Editing an antibody Fv against immunodominant antigen B

The target was immunodominant antigen B, a bacterial protein from the Terrabacteria group, possibly represented here by a single domain. Its site was a set of strands and adjoining loops with mixed polar and hydrophobic side chains.

Target sequence: MKKLTKTFVASSIILGTALGVSVSADNVSSHEAHAASSQYWYKYNGYTASGGNFVLSSSFYNGLKAGNVEFNGVKVNSKYQAPNNSKDIYDQNFQQYKNHKANNVEFKIKPNTITLKQVKQKYGNHYDFQNPLNGPTKKKGDGLYSYQVGKGHIVFVVQNGYVTYANVS

Starting Fv: VH: EVQLVQSGAEVKKPGESLKISCRGSGYSFTSSSIGWVRQMPGKGLEWMGIIRPSDSRTRYSPSFQGQVTISADKSINTAYLQWSSLKASDTAMYYCARFSTSPEDPDNNFGYWGQGTLVTVSS VL: DIQMTQSPSSLSASVGDRVTITCRASQSIFSTLNWYQQKPGKTPKLLIYAASNLRSGVPSRFSGSGSGTDFTLTISSLQPEDFATYYCQQISPHGTYSFGQGTKVEIK

Computed backbone of the complex, before any changes:
Amino acid sequence: MKKLTKTFVASSIILGTALGVSVSADNVSSHEAHAASSQYWYKYNGYTASGGNFVLSSSFYNGLKAGNVEFNGVKVNSKYQAPNNSKDIYDQNFQQYKNHKANNVEFKIKPNTITLKQVKQKYGNHYDFQNPLNGPTKKKGDGLYSYQVGKGHIVFVVQNGYVTYANVS
Amino acid sequence: EVQLVQSGAEVKKPGESLKISCRGSGYSFTSSSIGWVRQMPGKGLEWMGIIRPSDSRTRYSPSFQGQVTISADKSINTAYLQWSSLKASDTAMYYCARFSTSPEDPDNNFGYWGQGTLVTVSS
Amino acid sequence: DIQMTQSPSSLSASVGDRVTITCRASQSIFSTLNWYQQKPGKTPKLLIYAASNLRSGVPSRFSGSGSGTDFTLTISSLQPEDFATYYCQQISPHGTYSFGQGTKVEIK
Repeated sequence: MKKLTKTFVASSIILGTALGVSVSADNVSSHEAHAASSQYWYKYNGYTASGGNFVLSSSFYNGLKAGNVEFNGVKVNSKYQAPNNSKDIYDQNFQQYKNHKANNVEFKIKPNTITLKQVKQKYGNHYDFQNPLNGPTKKKGDGLYSYQVGKGHIVFVVQNGYVTYANVS
Repeated sequence: EVQLVQSGAEVKKPGESLKISCRGSGYSFTSSSIGWVRQMPGKGLEWMGIIRPSDSRTRYSPSFQGQVTISADKSINTAYLQWSSLKASDTAMYYCARFSTSPEDPDNNFGYWGQGTLVTVSS
Repeated sequence: DIQMTQSPSSLSASVGDRVTITCRASQSIFSTLNWYQQKPGKTPKLLIYAASNLRSGVPSRFSGSGSGTDFTLTISSLQPEDFATYYCQQISPHGTYSFGQGTKVEIK
């Protein structure tokens, strides 16, 4: 069905005043499977600290996999370079920021909302783990969980069994 | 106790191949990663790359990508650093170091280093 | 990759002095920063991990602080055995575990 590729350009949009989330695709392609992944954009608008569940959505995962993620008008991809330059927009910290592009973005997630189990269910078990908060661990498995997802990358900071921060690039 | 034992010093000529080793003991080899560090004479520490022996995933620093090969043989708890064609500029001390990448090993695993392997490359 | 800029490159100090060494990352590395001590002819020795956690067996005069991009190693009262070269290392998930260039602490 060739129509699937064309409808795939319009990625899902999540609109919520409390979460401040929206998603859209802005490219058109006549190719079926390959065009779907490369044209898929995820655009987030608003604050993250009052929510954060969008990181578990298939829409976000697919945008991350394609390397096509935007937060509050800022495109985020590890190919963008601007050393020693950061900017806060809403409650997100963009690193290596220049001209509405950033190498990565760090943001808080609402406390006690996303569990490590939920992360593993969505992202799988092929992660790298680090415990940079290595004093008395509050719970076994607390630390940083890093996932390479196609062209994108996400780090989950897990404290007391819950995600407290994320970094996307 | 955790130990990393490296192969002995090497004296080589430019153009020769070389493979040096780092054998781990006193821990589960496949539950950790092994990194390699270069220190040229009188210079600082340089990170070269890391391997996770459980699945052979490697990451190289940009300066060493394509310059060396990092590998492991988990059946004998050994990691390797390898050159296909040595240069005089490869003269250095090479260290291996253990890093935990598993939440099942919460102890500080960044404190274990091999004794170093001196590689001298000269005409 | 993530560049680590260490300052100063060297310093001279007397026994009993308070010594501070700084390390700056080119982007945020959370607290994924280690500090090492290396004496001539010896392997590097881990002092501080995760920016501020003192490794077991390391004297309490050593301390680390910082997060994000700016980090400090402090020796509160320098001892004769502390004359060495000190390195920071980032181990961020975004990087490839680069070192700072080192700080040589010499006797005045």

All structures and outcomes here were computed rather than measured, so real binding may differ. HC and LC mark the binder's heavy and light chains, and residues without either label are the target's. Numbering runs sequentially along each chain.

Round one put arginine in place of LC Tyr49 and valine in place of LC Pro93. Benchmarked against the reference (the best design so far, here the start), the variant ranked about equally for predicted binding. The framework arginine gained a hydrogen bond to the Asn131 backbone. The CDR-L3 valine kept proline's contacts with Gln130, Ser146 and Val155, but HC Arg52 lost its salt bridge to Asp128, perhaps offsetting the gain. Neither edit was kept.

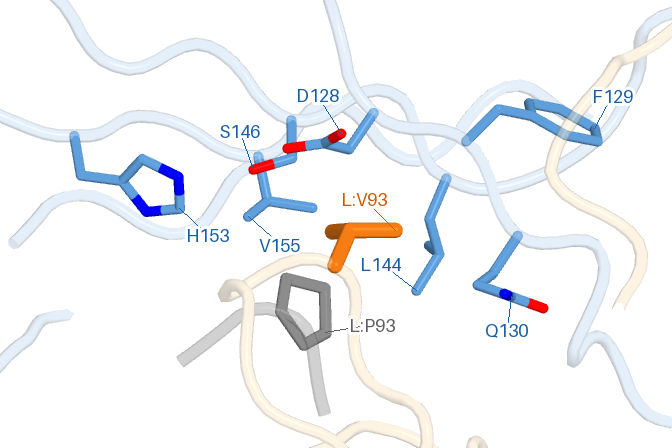
Valine in place of LC Pro93 near Gln130, Ser146 and Val155, with the old side chain gray, the new orange and target residues blue. Only one of the repeated predictions is pictured each time, with dashes for its possible hydrogen bonds; the text counts only contacts that most of the models share.

Round two put arginine in place of both HC Ser31 and HC Phe99. Predicted affinity rose sharply, making this the reference. In CDR-H3, where phenylalanine had made no lasting contact, HC Arg99 formed a salt bridge with Asp128 and a hydrogen bond to the Phe129 backbone. The CDR-H1 position had no stable contact before or after, so charge pairing was the likelier cause, although the edits were not separated.

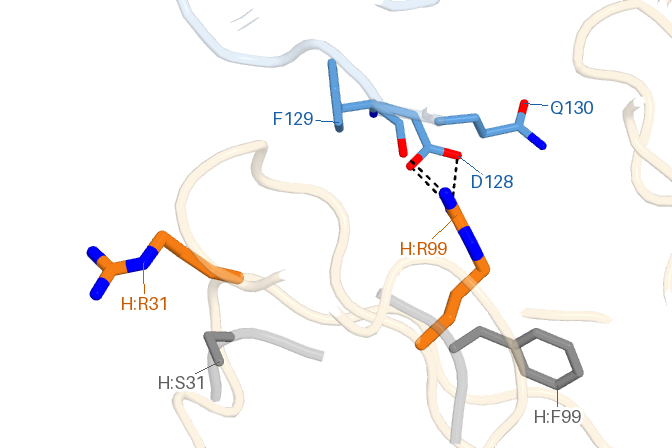
Arginines in place of HC Phe99 and HC Ser31, with Asp128, Phe129 and Gln130.

Round three tried glycine in place of HC Arg52 and tyrosine in place of LC Pro93. The modelled interaction suffered badly, and both were dropped. No reliable pose emerged to explain why. Glycine could not supply the CDR-H2 arginine's hydrogen bonds to the His126 and Tyr127 backbone, and tyrosine may have been too bulky beside Leu144 and Val155.

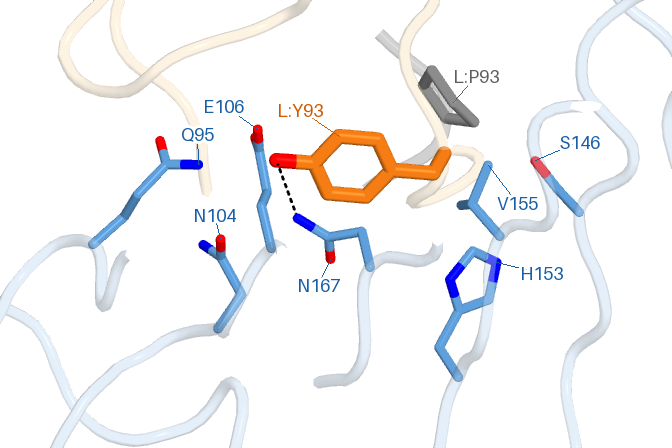
Tyrosine in place of LC Pro93, with Ser146, His153 and Val155.

Round four put glutamate in place of LC Ile91 and serine in place of LC His94. It would seem these CDR-L3 edits left predicted affinity far lower, so the reference stood. Glutamate preserved the backbone hydrogen bond to Gln130, but the small serine gave up histidine's packing against Asn167. Across the interface, HC Arg99 lost its salt bridge and HC Thr101 its backbone pairing with Phe129.

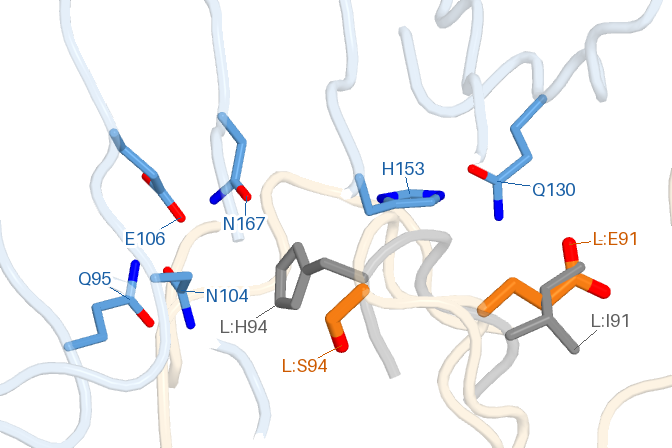
Serine in place of LC His94 and glutamate in place of LC Ile91, with Gln130, His153 and Asn167.

Round five tried alanine in place of LC Ser31 and aspartate in place of LC Pro93. Going by the prediction, the variant probably bound far worse, and it was discarded. Serine had rested against Pro132, and proline against Gln130, Leu144 and Val155. The new pose was too uncertain to read, but a charge would plausibly be costly on that partly hydrophobic patch.

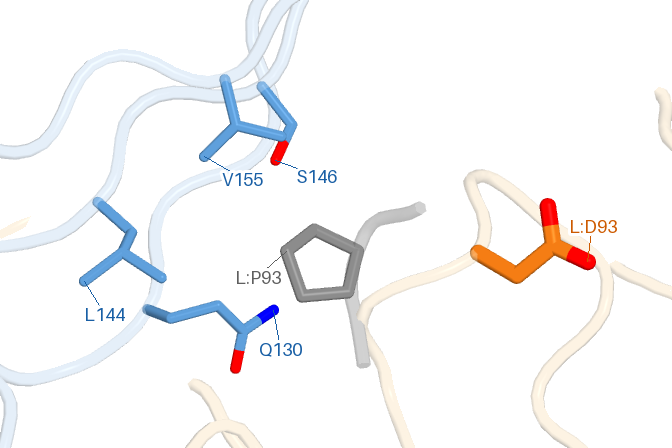
Aspartate in place of LC Pro93, with Gln130, Leu144 and Val155.

Round six put phenylalanine back in place of HC Arg99 and leucine in place of LC Phe30. This binder was predicted to engage far less tightly than the reference and was set aside. Phenylalanine lay against Gln130 but could not pair with Asp128. In CDR-L1, leucine only grazed Glu106, Leu133 and Leu144, whereas the larger ring had packed against Glu106, Leu144 and Val157. Either loss could have mattered.

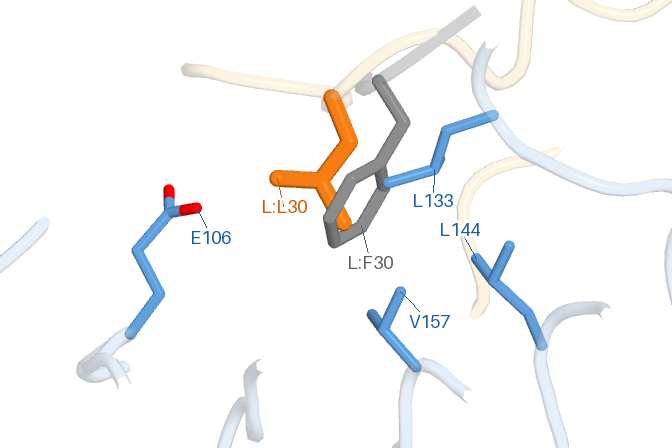
Leucine in place of LC Phe30, with Glu106, Leu144 and Val157.

Round seven put aspartate in place of HC Ser54 and glycine in place of LC Ser31. Benchmarked against the reference, the variant ranked higher for predicted binding and replaced it. Aspartate gave a previously idle CDR-H2 position a hydrogen bond to His126, and HC Arg52 and HC Asp55 settled against that histidine. Glycine only brushed Leu133, and LC packing around Pro132 was lost, so the gains at His126 may have outweighed that cost.

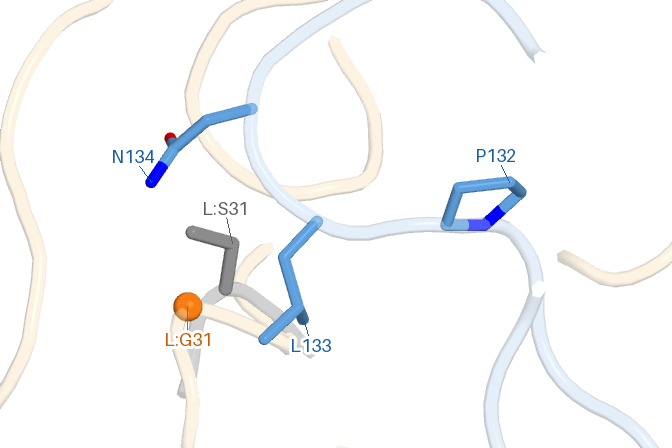
Glycine in place of LC Ser31, with Pro132, Leu133 and Asn134.

Round eight tried tyrosine in place of HC Asp54 and glycine in place of HC Asn108. Computed affinity fell, and neither was kept. Tyrosine still hydrogen-bonded to His126 and packed against it, but its neighbours lost their hold there. In CDR-H3, glycine had no side chain to replace asparagine's contact with Phe129 or its hydrogen bond to Asn131.

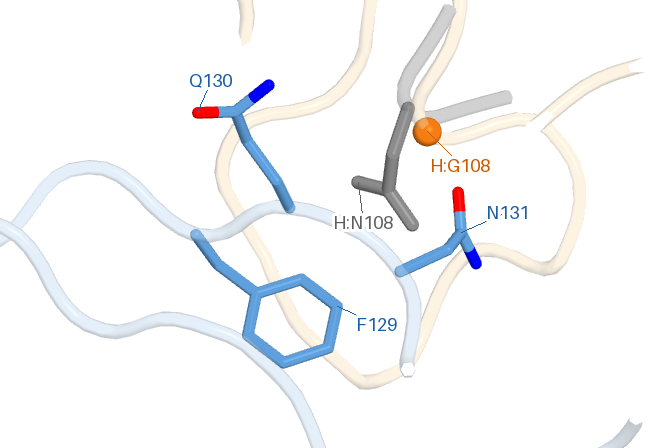
Glycine in place of HC Asn108, with Phe129, Gln130 and Asn131.

Round nine put aspartate in place of HC Ser33 and alanine in place of HC Pro103. The predicted interaction suffered heavily, leaving the reference unchanged. The CDR-H1 serine had skimmed Asp128, whereas aspartate made no lasting contact, possibly through charge repulsion. In CDR-H3, alanine kept proline's contact with Phe129 but not Tyr127, and HC Thr101 lost its backbone pairing.

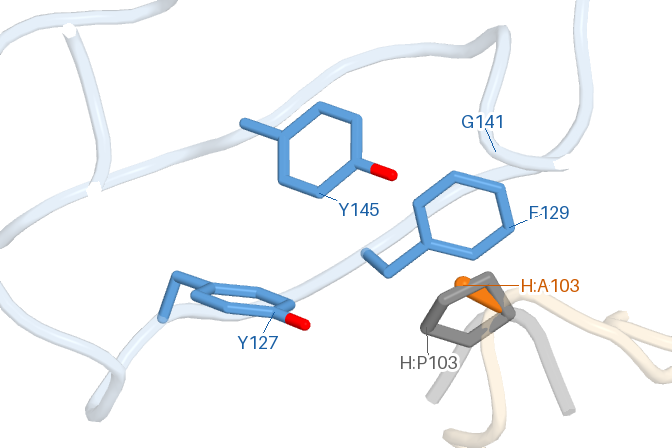
Alanine in place of HC Pro103, with Tyr127, Phe129 and Tyr145.

Round ten tried glutamate in place of HC Arg99 and valine in place of LC Ile91. These seemed to leave modelled affinity much lower and were dropped. Valine retained the backbone bond to Gln130, while glutamate lost arginine's links to Asp128 and Phe129. HC Arg52 and HC Arg59 bridged to Asp128 instead, apparently without compensating, which suggested that the placement of the positive charge mattered.

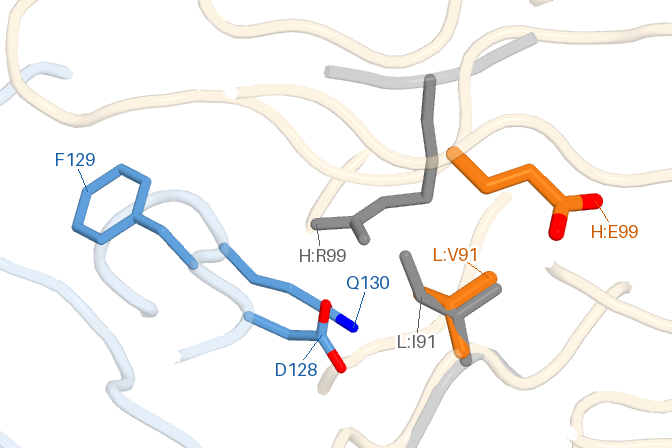
Glutamate in place of HC Arg99 and valine in place of LC Ile91, with Asp128, Phe129 and Gln130.

Round eleven put tyrosine in place of HC Thr101 and aspartate in place of LC Asn53. The variant was expected to bind about equally, so the reference stayed. Tyrosine preserved both the packing against Asp128 and the pairing with Phe129, a main-chain bond that different side chains can support. The CDR-L2 aspartate gave up only a glancing contact with Pro132.

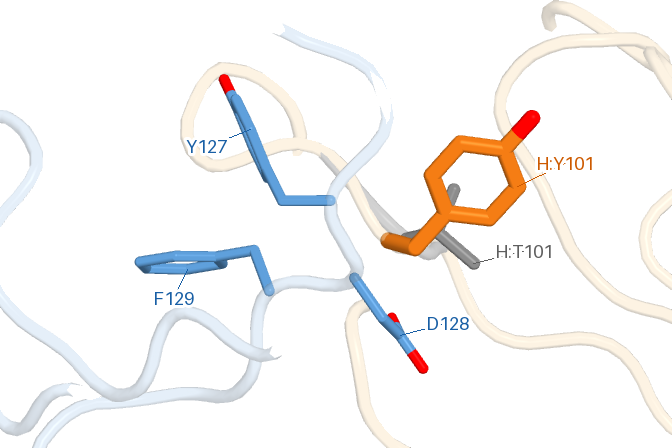
Tyrosine in place of HC Thr101, with Tyr127, Asp128 and Phe129.

Round twelve tried proline in place of LC Ser28 and phenylalanine in place of LC Ile91. The binder was modelled to engage about as tightly as the reference and was not adopted. Proline traded a backbone hydrogen bond to Gln95 for packing. Phenylalanine kept the backbone bond to Gln130 and also leaned against that residue, without a net benefit for the pair.

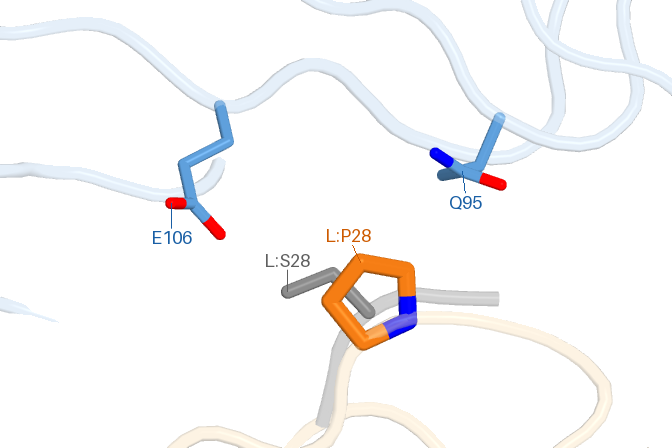
Proline in place of LC Ser28, with Gln95 and Glu106.

Round thirteen put leucine in place of HC Pro103 and alanine in place of LC Ser52. Against the reference, the variant ranked far lower for predicted binding and was discarded. Alanine lost only a faint touch on Asn134. Leucine held Phe129 but exchanged Tyr127 for Tyr145, and HC Thr101 again came unpaired. Together with round nine, this suggested that proline's rigidity helped shape CDR-H3.

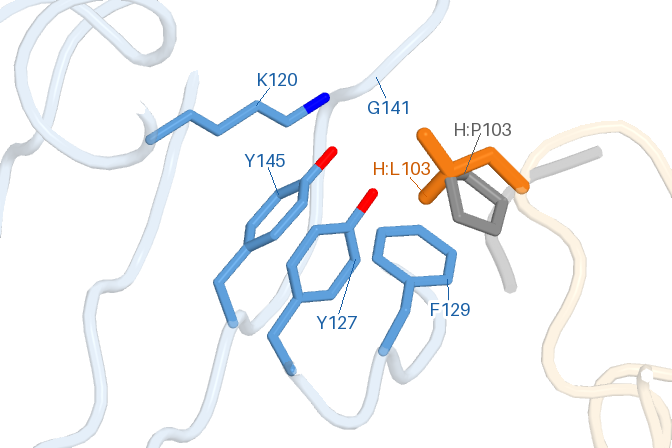
Leucine in place of HC Pro103, with Tyr127, Phe129 and Tyr145.

Round fourteen tried asparagine in place of HC Ser102 and isoleucine in place of LC Asn53. Predicted affinity fell steeply, and the reference stood. The new asparagine grazed Phe129 just as serine had, and isoleucine lost a marginal contact with Pro132. Those changes explained little, although HC Thr101 let go of Asp128 and Phe129, hinting at a shifted loop.

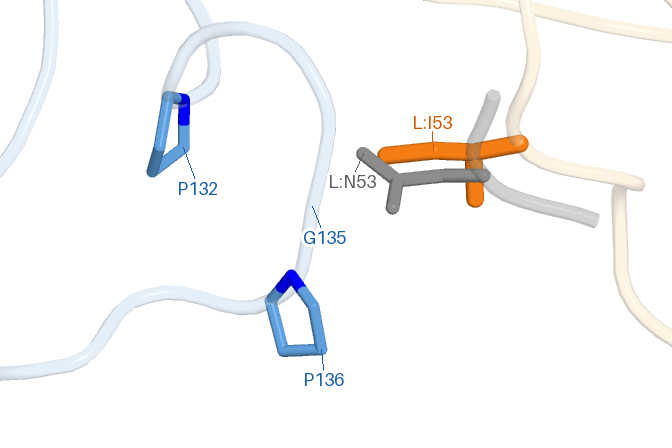
Isoleucine in place of LC Asn53, with Pro132, Gly135 and Pro136.

Round fifteen put tryptophan in place of HC Ser33 and aspartate in place of HC Asn109. The predicted interaction benefited, and both were kept. Where serine had hardly reached Asp128, tryptophan packed against it and hydrogen-bonded to it, as a broad ring bearing an NH can. The CDR-H3 aspartate retained asparagine's bond to Asn131. Tryptophan therefore looked the likelier contributor, though it was not tested alone.

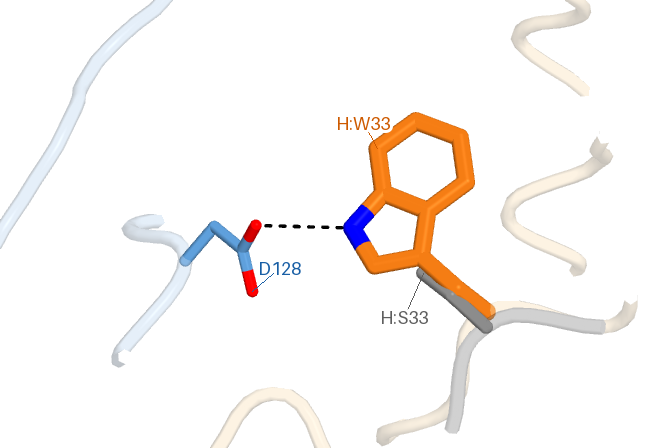
Tryptophan in place of HC Ser33, with Asp128.

That variant was the best overall, with far better predicted binding than the start. It carried HC Arg31, HC Trp33, HC Asp54, HC Arg99, HC Asp109 and LC Gly31.

Final Fv: VH: EVQLVQSGAEVKKPGESLKISCRGSGYSFTRSWIGWVRQMPGKGLEWMGIIRPDDSRTRYSPSFQGQVTISADKSINTAYLQWSSLKASDTAMYYCARRSTSPEDPDNDFGYWGQGTLVTVSS VL: DIQMTQSPSSLSASVGDRVTITCRASQSIFGTLNWYQQKPGKTPKLLIYAASNLRSGVPSRFSGSGSGTDFTLTISSLQPEDFATYYCQQISPHGTYSFGQGTKVEIK

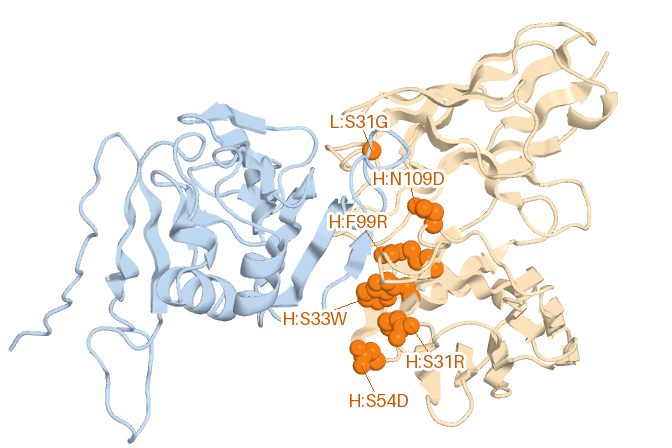
The whole final complex, with the target pale blue, the binder pale orange and side chains differing from the start as orange spheres.

The predictions favored a binder built around the target's stretch from His126 to Asn131, though paired edits left individual credit uncertain. They favored a positive charge at HC Arg99 and an aromatic hydrogen-bond donor at HC Trp33 for Asp128, plus a small polar partner at HC Asp54 for His126. Phe129 was best served by the rigid HC Pro103, the side chain of HC Asn108 and the backbone of HC Thr101, where tyrosine also fitted. On the light chain, they favored keeping the rings of LC Phe30 and LC His94, with a compact nonpolar residue such as LC Pro93 against Val155. They argued against acids at HC positions 33 and 99, bulk or an acid at LC position 93, and edits that loosened the backbone pairing between CDR-H3 and Phe129.